# Shaping a minibinder against an amphioxus C-type lectin domain

The target, from a C-type lectin domain-containing protein of *Branchiostoma floridae*: MYHGICYKAFKTGKTFSDAAAACREDGGTLAMPRHAGTNYFLISLYRKSVSYGGHFWFGLHDQREEGSFEWVDGSALGTYNSWGPGEPSNTGGKEDCVCYYVYWNKWHDYPCDKAFSFICQAFPGLP

The starting design, an 88-residue minibinder: MMSSLEVARELLERIKERFEVESIRTESDEFMEEILVELRGGRRIVILARKKFIVISVLKPGTDIPINEPREFNSAEEAFREIIRLLQ

Structure prediction before any mutation:
């Protein structure tokens, strides 16, 4: 838990849409790290829950309109971001979802159909 | 001009020439190639080839935490010099 929000990391690889669905079934959404503190908390949680590097999905994408990143709750990406070098790539059509790359400590856009670990968040007060 | 994959492979060869390498693990797909190099003594270096550049990460001993900020390189020589600096 971080600032009253519960986060849970899932090692099982799922596509972005399947991961989002799994989070909804668990009573929440893909995590939305809107601030640096949340961002670093998610990395710490992932490292404790998954024993090696890799990628994990969180709830940022531009599937609805390319170049316009939005969180899975529909709100626009604000001023905070943690994009890695050369990201977002603007590669048309295939890299519309955002993952965290552990070895960079940074965000990276990637094809939404790749299967990665993911982190869910639950609204305050969820069981 | 060398591709990011060719740059990554040349960098790997420079590392192998300079250091005793315990293991190399490579994972790839159509968008990237990741090479994890473990040196004798336990230090680990990650090379990611993506798009038109490579990025290196030197990991803190015993962890998956990079000690450096990610930077774009398109030269194996420049990336290698940075690795040497970071390992000192």
């Amino acid at each position: 838990m971080y600032h009253g929000i519960c986060y849970k990391a899932f090692k099982t690889g799922k596509t972005f849409s399947d991961a989002a669905a799994a989070c909804r079934e668990d009573g929440g959404t893909l995590a939305m790290p809107r601030h640096a503190g949340t961002n670093y908390f998610l990395i710490s949680l992932y490292r404790k829950s998954v024993s090696y590097g890799g990628h994990f999905w969180f709830g940022l994408h531009d599937q609805r309109e390319e170049g316009s990143f939005e969180w899975v709750d529909g709100s626009a990406l604000g001023t905070y971001n943690s994009w890695g070098p050369g990201e977002p790539s603007n590669t048309g059509g295939k890299e519309d979802c955002v993952c965290y790359y552990v070895y960079w400590n940074k965000w990276h856009d990637y094809p939404c159909d790749k299967a990665f670990s993911f982190i869910c968040q639950a609204f305050p007060g969820l069981p | 001009m060398m591709s990011s994959l060719e740059v990554a492979r040349e960098l790997l060869e420079r590392i192998k020439e300079r250091f005793e390498v315990e293991s190399i693990r490579t994972e790839s797909d159509e968008f990237m190639e990741e090479i994890l190099v473990e040196l004798r003594g336990g230090r680990r270096i990650v090379i990611l080839a993506r798009k038109k550049f490579i990025v290196i990460s030197v990991l803190k001993p015993g962890t998956d935490i990079p000690i450096n900020e990610p930077r774009e390189f398109n030269s194996a020589e420049e990336a290698f010099r940075e690795i040497i600096r970071l390992l000192q």

The target site centers on the aromatic residues Y101, Y103 and W104. Nearby are an acidic cluster (E87, E95 and D109), a loop containing P85 and G86, and a flank formed by K94, Y110, P111 and K114. The binder meets this surface with four strands and their adjoining loops.

All structures and effects described here are predictions from a structural model, plausible but unverified by experiment. Each round makes replacements in the parent sequence, the best design up to that point.

## Round 1: E30R, R50T, S57H, L59F

The modeled complex suggests that E30R, R50T, S57H and L59F greatly loosen binding relative to the parent sequence. The variant finds no reliable placement on the target. In the parent, R50 on strand 3 forms salt bridges with the target's acidic cluster, and E30 pairs with target K94. Threonine cannot supply the positive charge, while arginine at 30 may repel the lysine.

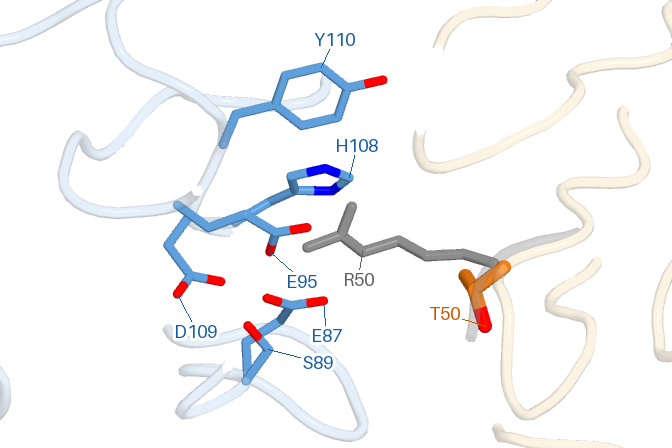
R50T laid onto the parent's pose near target E87, E95 and D109, with the old side chain gray, the new one orange and target residues blue. In every panel, a dashed line is a polar contact in that particular model; some don't hold up in repeat predictions, and the text doesn't count them.

## Round 2: R25L, E34W, V46L, D64I

Predicted affinity for the R25L, E34W, V46L and D64I variant drops sharply, and its docking is uncertain. Binder E34 had hydrogen-bonded to target Y101, and binder D64 to the backbone of target G53. Hydrophobic replacements plausibly forfeit these bonds and crowd the aromatic center.

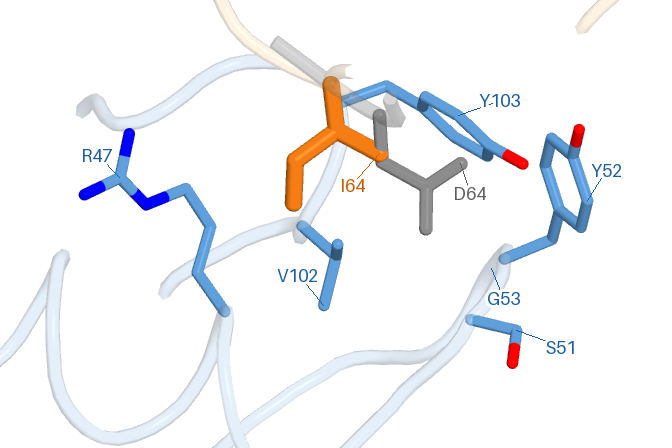
D64I near target Y52, G53 and Y103.

## Round 3: D29E, F31Y, R50Y, I65D

With D29E, F31Y, R50Y and I65D, the binder is expected to bind far less tightly. No dependable complex emerges. Tyrosine cannot reproduce the salt bridges of binder R50, a likely cause, although lengthening binder D29 could also disturb its bonds to target Y110 and K114.

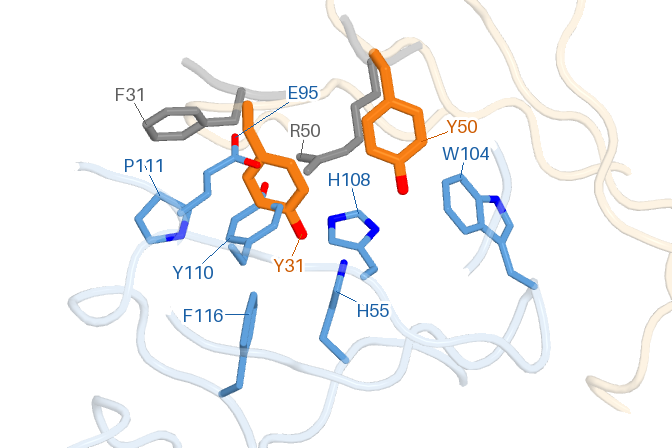
F31Y and R50Y laid onto the parent's pose near target E95, H108 and Y110.

## Round 4: F31Y, E34A, R71F, E72D

Introduced into the binder, F31Y, E34A, R71F and E72D give a lower predicted affinity. Binder Y31 rests against target E95, Y110, P111 and K114. However, binder A34 loses the hydrogen bond to target Y101, and the shorter D72 loses the one to target G86. These losses may outweigh the new packing.

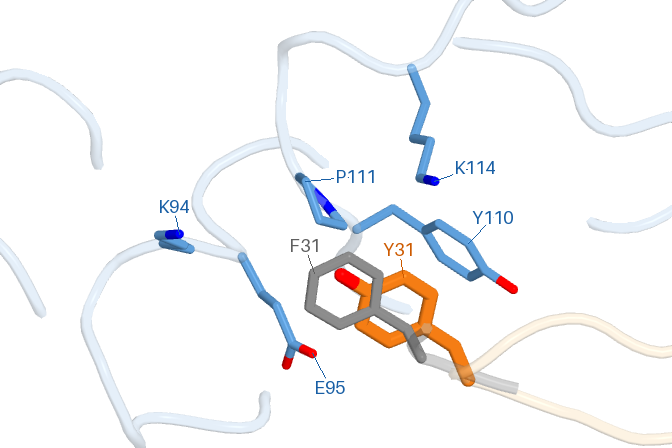
F31Y near target Y110, P111 and K114.

## Round 5: S23R, V37I

Swapping in S23R and V37I is predicted to leave an about equally good binder. Neither strand position steadily engages the target before or after, and the replacements are not kept.

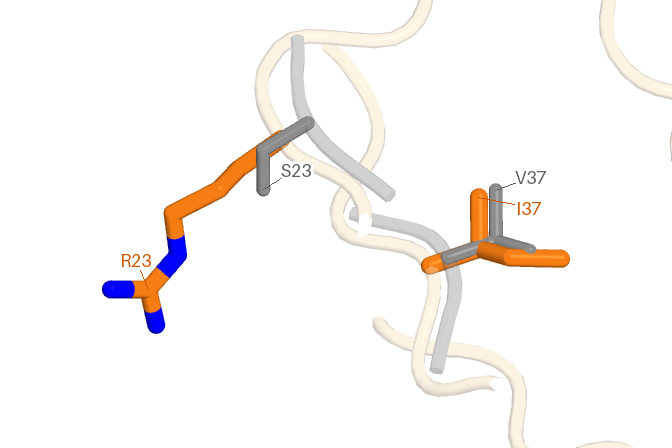
S23R and V37I, with no target residue close enough to draw.

## Round 6: V46A, L48Q, D64E, R71F

V46A, L48Q, D64E and R71F are expected to weaken binding greatly. The model cannot seat this variant with confidence. On the parent's strand 3, V46 touches target Y103, while L48 lies against target Y101 and W104. Alanine and the longer, polar glutamine may fit these rings poorly.

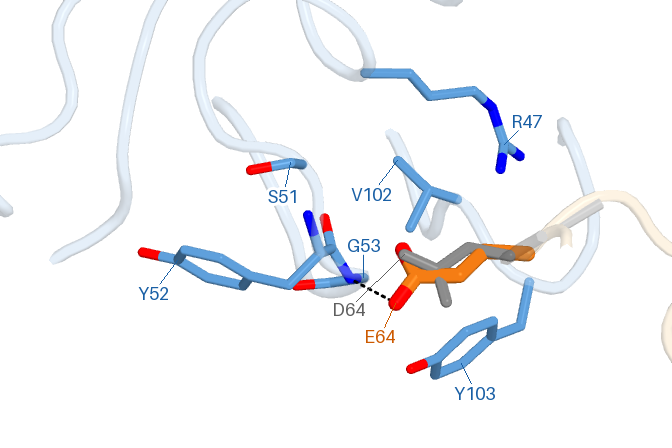
D64E near target Y52, G53 and Y103.

## Round 7: L48M, L59E

The modeled complex suggests that L48M and L59E loosen binding severely, leaving no clear binding arrangement. Glutamate puts a charge where binder L59 covered target Y103, and flexible methionine may sit awkwardly beside target W104. Either could be responsible.

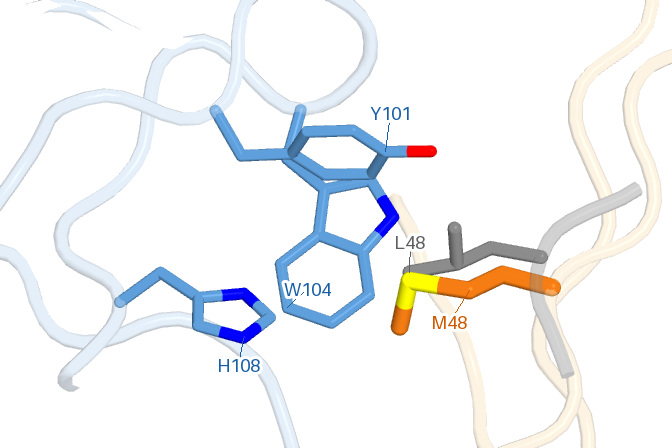
L48M near target Y101, W104 and H108.

## Round 8: L36P, R44K, R50G, K51I

Predicted affinity for the L36P, R44K, R50G and K51I variant falls steeply, and its position on the target is unresolved. Glycine removes the arginine that serves the target's acidic cluster. Proline and glycine also tend to destabilize strands, so the binder's sheet itself may suffer.

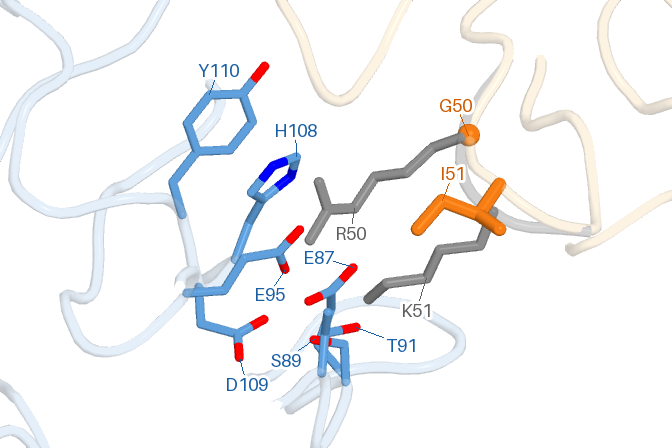
R50G and K51I laid onto the parent's pose near target E87, E95 and D109.

## Round 9: R25D, E34Y, P70W, E72F

With R25D, E34Y, P70W and E72F, the binder is expected to bind much less tightly. It adopts no trustworthy orientation. The parent's compact P70 nestles among target P85, W104 and K106, while its E72 bonds to the backbone of target G86. Large aromatic rings probably suit neither role.

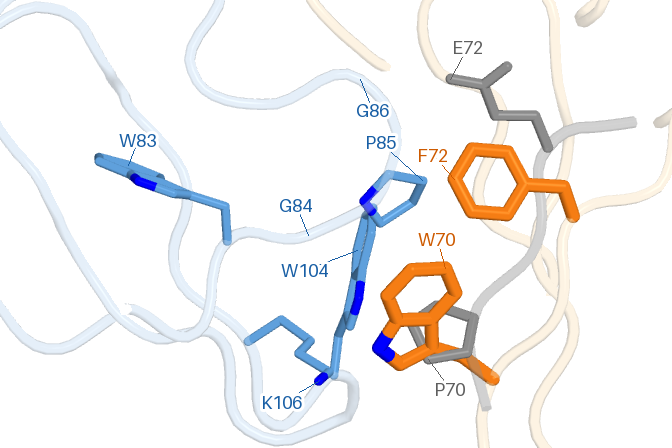
P70W and E72F near target P85, G86 and W104.

## Round 10: F31W, M32F, E34Y, I65E

Introduced together, F31W, M32F, E34Y and I65E compromise the computed affinity. Binder W31 and F32 still meet target P111 and Y110 respectively, and binder E65 stays against target R47. Binder Y34, however, no longer bonds to target Y101, and binder R50 loses its salt bridge to target E95. As in round 4, lost polar contacts may explain the decline.

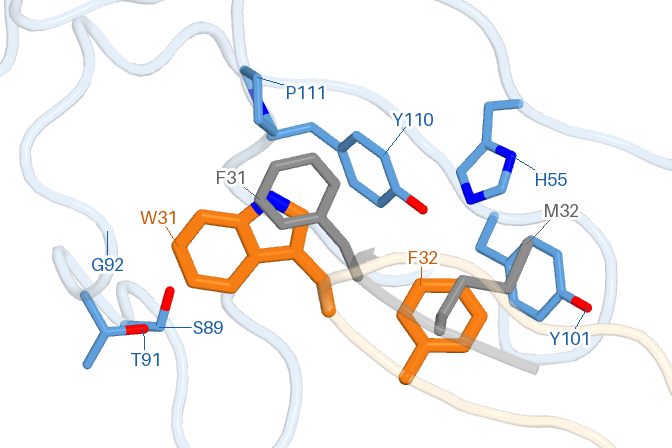
F31W and M32F near target T91, Y110 and P111.

## Round 11: E30R, K51M, P70D, E72A

Swapping in E30R, K51M, P70D and E72A is predicted to leave a far weaker binder, with no convincing fit to the target. Binder R30 may repel target K94, while aspartate and alanine plausibly release the binder's hold on the target's P85 loop. The starting design remains the parent sequence.

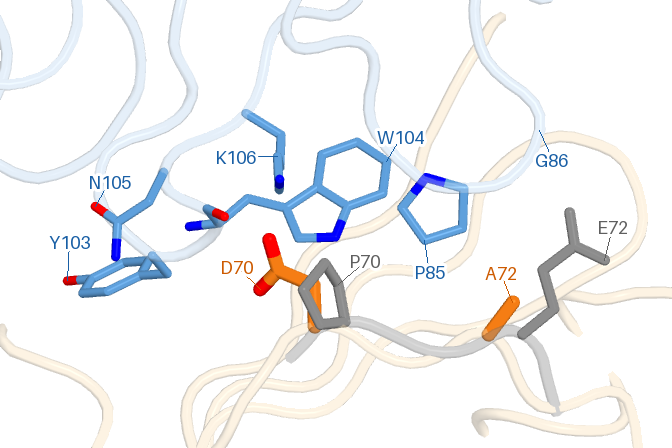
P70D and E72A near target P85, G86 and K106.

## Round 12: L48D, K51P

L48D and K51P are expected to improve binding. Binder D48 retains leucine's contact with target Y101 and W104 and adds hydrogen bonds to them, as the polar groups on those rings allow. Binder R50 gains contact with target W104 but loses its bridge to target E95. Binder P51 makes no lasting contact, though it may stiffen its loop. Both replacements are carried forward.

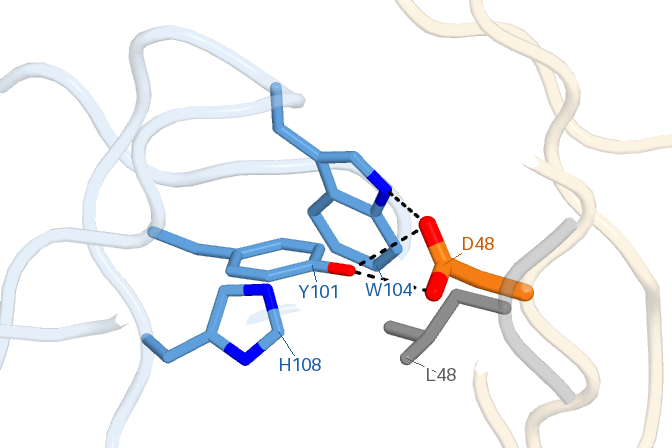
L48D near target Y101, W104 and H108.

## Round 13: M1S, E38R, D48A, F53H

The modeled complex suggests that M1S, E38R, D48A and F53H tighten binding relative to the new parent sequence. Binder H53, on strand 4, hydrogen-bonds to the backbone of target P85, which a phenylalanine ring cannot do. Binder A48 keeps only the packing against target W104, so aspartate's hydrogen bonds appear dispensable here. Binder M32 gains contact with target H55 and Y110, while positions 1 and 38 stay off the interface. All four replacements are kept.

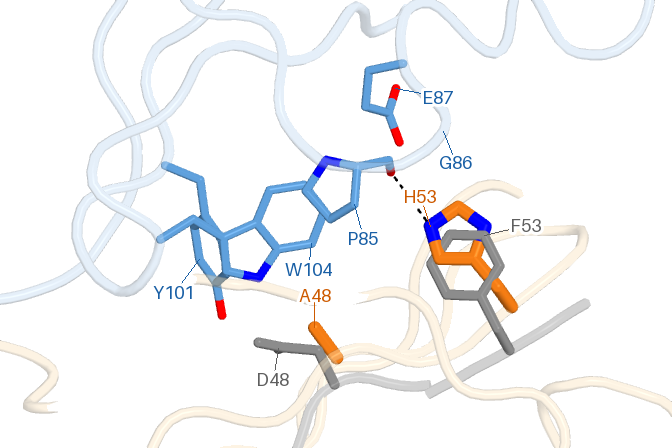
D48A and F53H near target P85, G86 and W104.

## Round 14: F31H, M32F, L36R, P66T

Predicted affinity for the F31H, M32F, L36R and P66T variant stays about the same. Binder H31 bonds to target E95 but leaves target T91 and K94. Binder T66 trades proline's packing for a bond to the backbone of target Y103. Gains and losses seem to cancel, and the parent sequence stands.

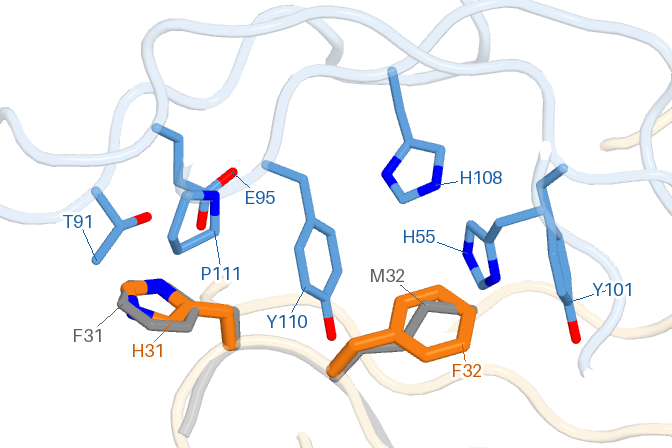
F31H and M32F near target H55, E95 and Y110.

## Round 15: F31Y, V55I, P66M, P70E

With F31Y, V55I, P66M and P70E, the binder is expected to bind far less tightly. Binder E70 gains a salt bridge to target R47, but positions 55 and 70 both leave target P85, and binder E72 loses its bond to target G86. Disengaging that loop may matter more than the shift of binder residue 31 from target K94 to K114.

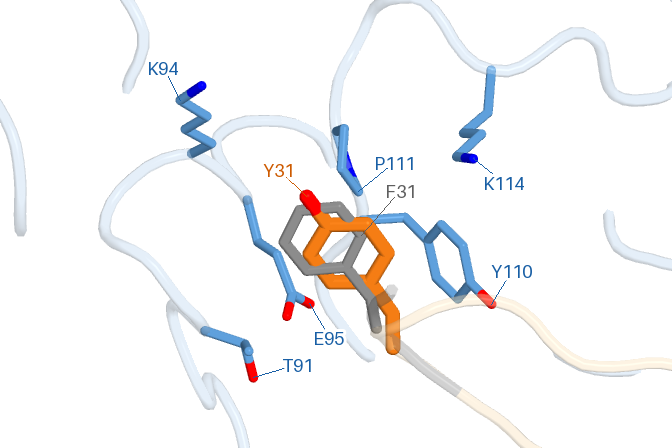
F31Y near target K94, Y110 and K114.

## Round 16: D29M, R71Y

Introduced into the binder, D29M and R71Y give a much lower predicted affinity. Binder M29 touches target H55 but gives up aspartate's hydrogen bond to target Y110 and salt bridge to target K114. Binder F31 and M32 also lose contact with Y110. Since position 71 only grazes target P85 either way, D29M is the likelier cause.

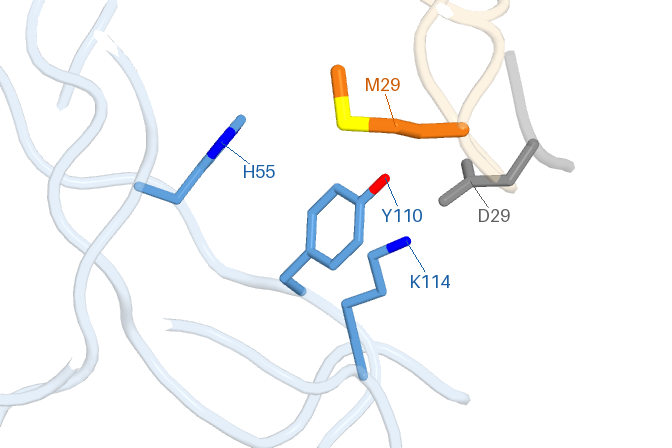
D29M near target H55, Y110 and K114.

## Round 17: L36F, R71E, E72Q, F73Y

Swapping in L36F, R71E, E72Q and F73Y is predicted to make a stronger binder. On strand 2, binder F36 lies against target Y103, which leucine scarcely reached. Binder Q72 preserves the bond to target G86 without a charge, while positions 71 and 73 make little or no contact. The aromatic packing is a plausible contributor, though it is not tested alone. All four replacements are carried forward.

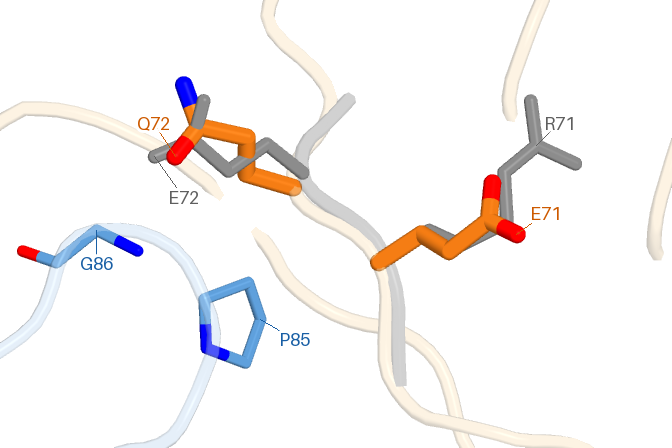
E72Q and R71E near target P85 and G86.

## Round 18: T26I, E78D

T26I and E78D are expected to leave binding essentially as is. These binder positions, on strand 1 and helix 2, have no persistent contact with the target in either form. The parent sequence is retained.

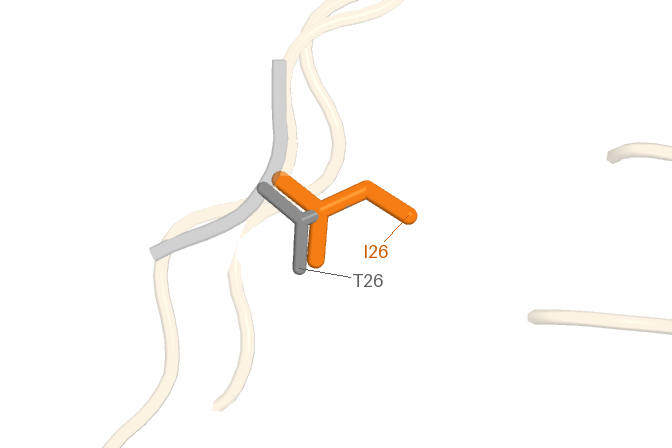
T26I, with no target residue close enough to draw.

## The final design and what the target favors

The best design comes from round 17 and is predicted to bind far better than the start. It carries M1S, L36F, E38R, L48A, K51P, F53H, R71E, E72Q and F73Y.

Its sequence: SMSSLEVARELLERIKERFEVESIRTESDEFMEEIFVRLRGGRRIVIAARPKHIVISVLKPGTDIPINEPEQYNSAEEAFREIIRLLQ

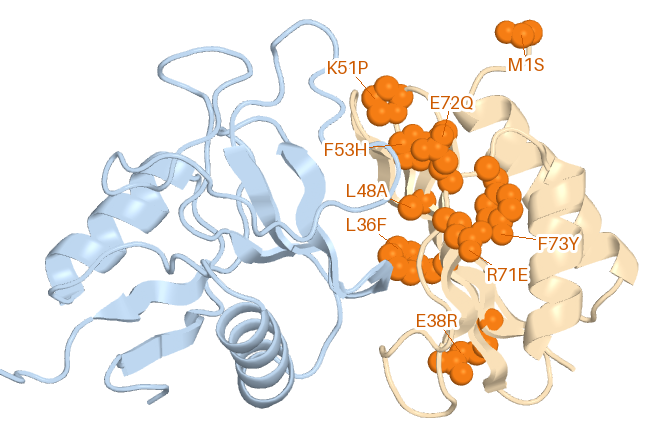
The final complex, with the target pale blue, the binder pale orange and side chains that differ from the start as orange spheres.

The predictions favor matched charges around a closely fitted aromatic center, although grouped replacements make each position's role an inference. Binder R50 pairs with target E87, E95 and D109 in the final complex, and binder D29 and E30 pair with target K114 and K94. At the center, the favored binder has glutamate at 34 to bond with target Y101, hydrophobic residues at 36, 46 and 59 around target Y103, and a short side chain at 48 beside target W104. Along the target's P85 and G86, it has proline at 70 and hydrogen-bonding side chains, such as histidine at 53 and glutamine at 72.

The predictions disfavor variants that replace binder D29, E34, R50 or P70, reverse the charge at 30, or lose the bond to target G86. Replacements confined to positions away from the interface are expected to change little.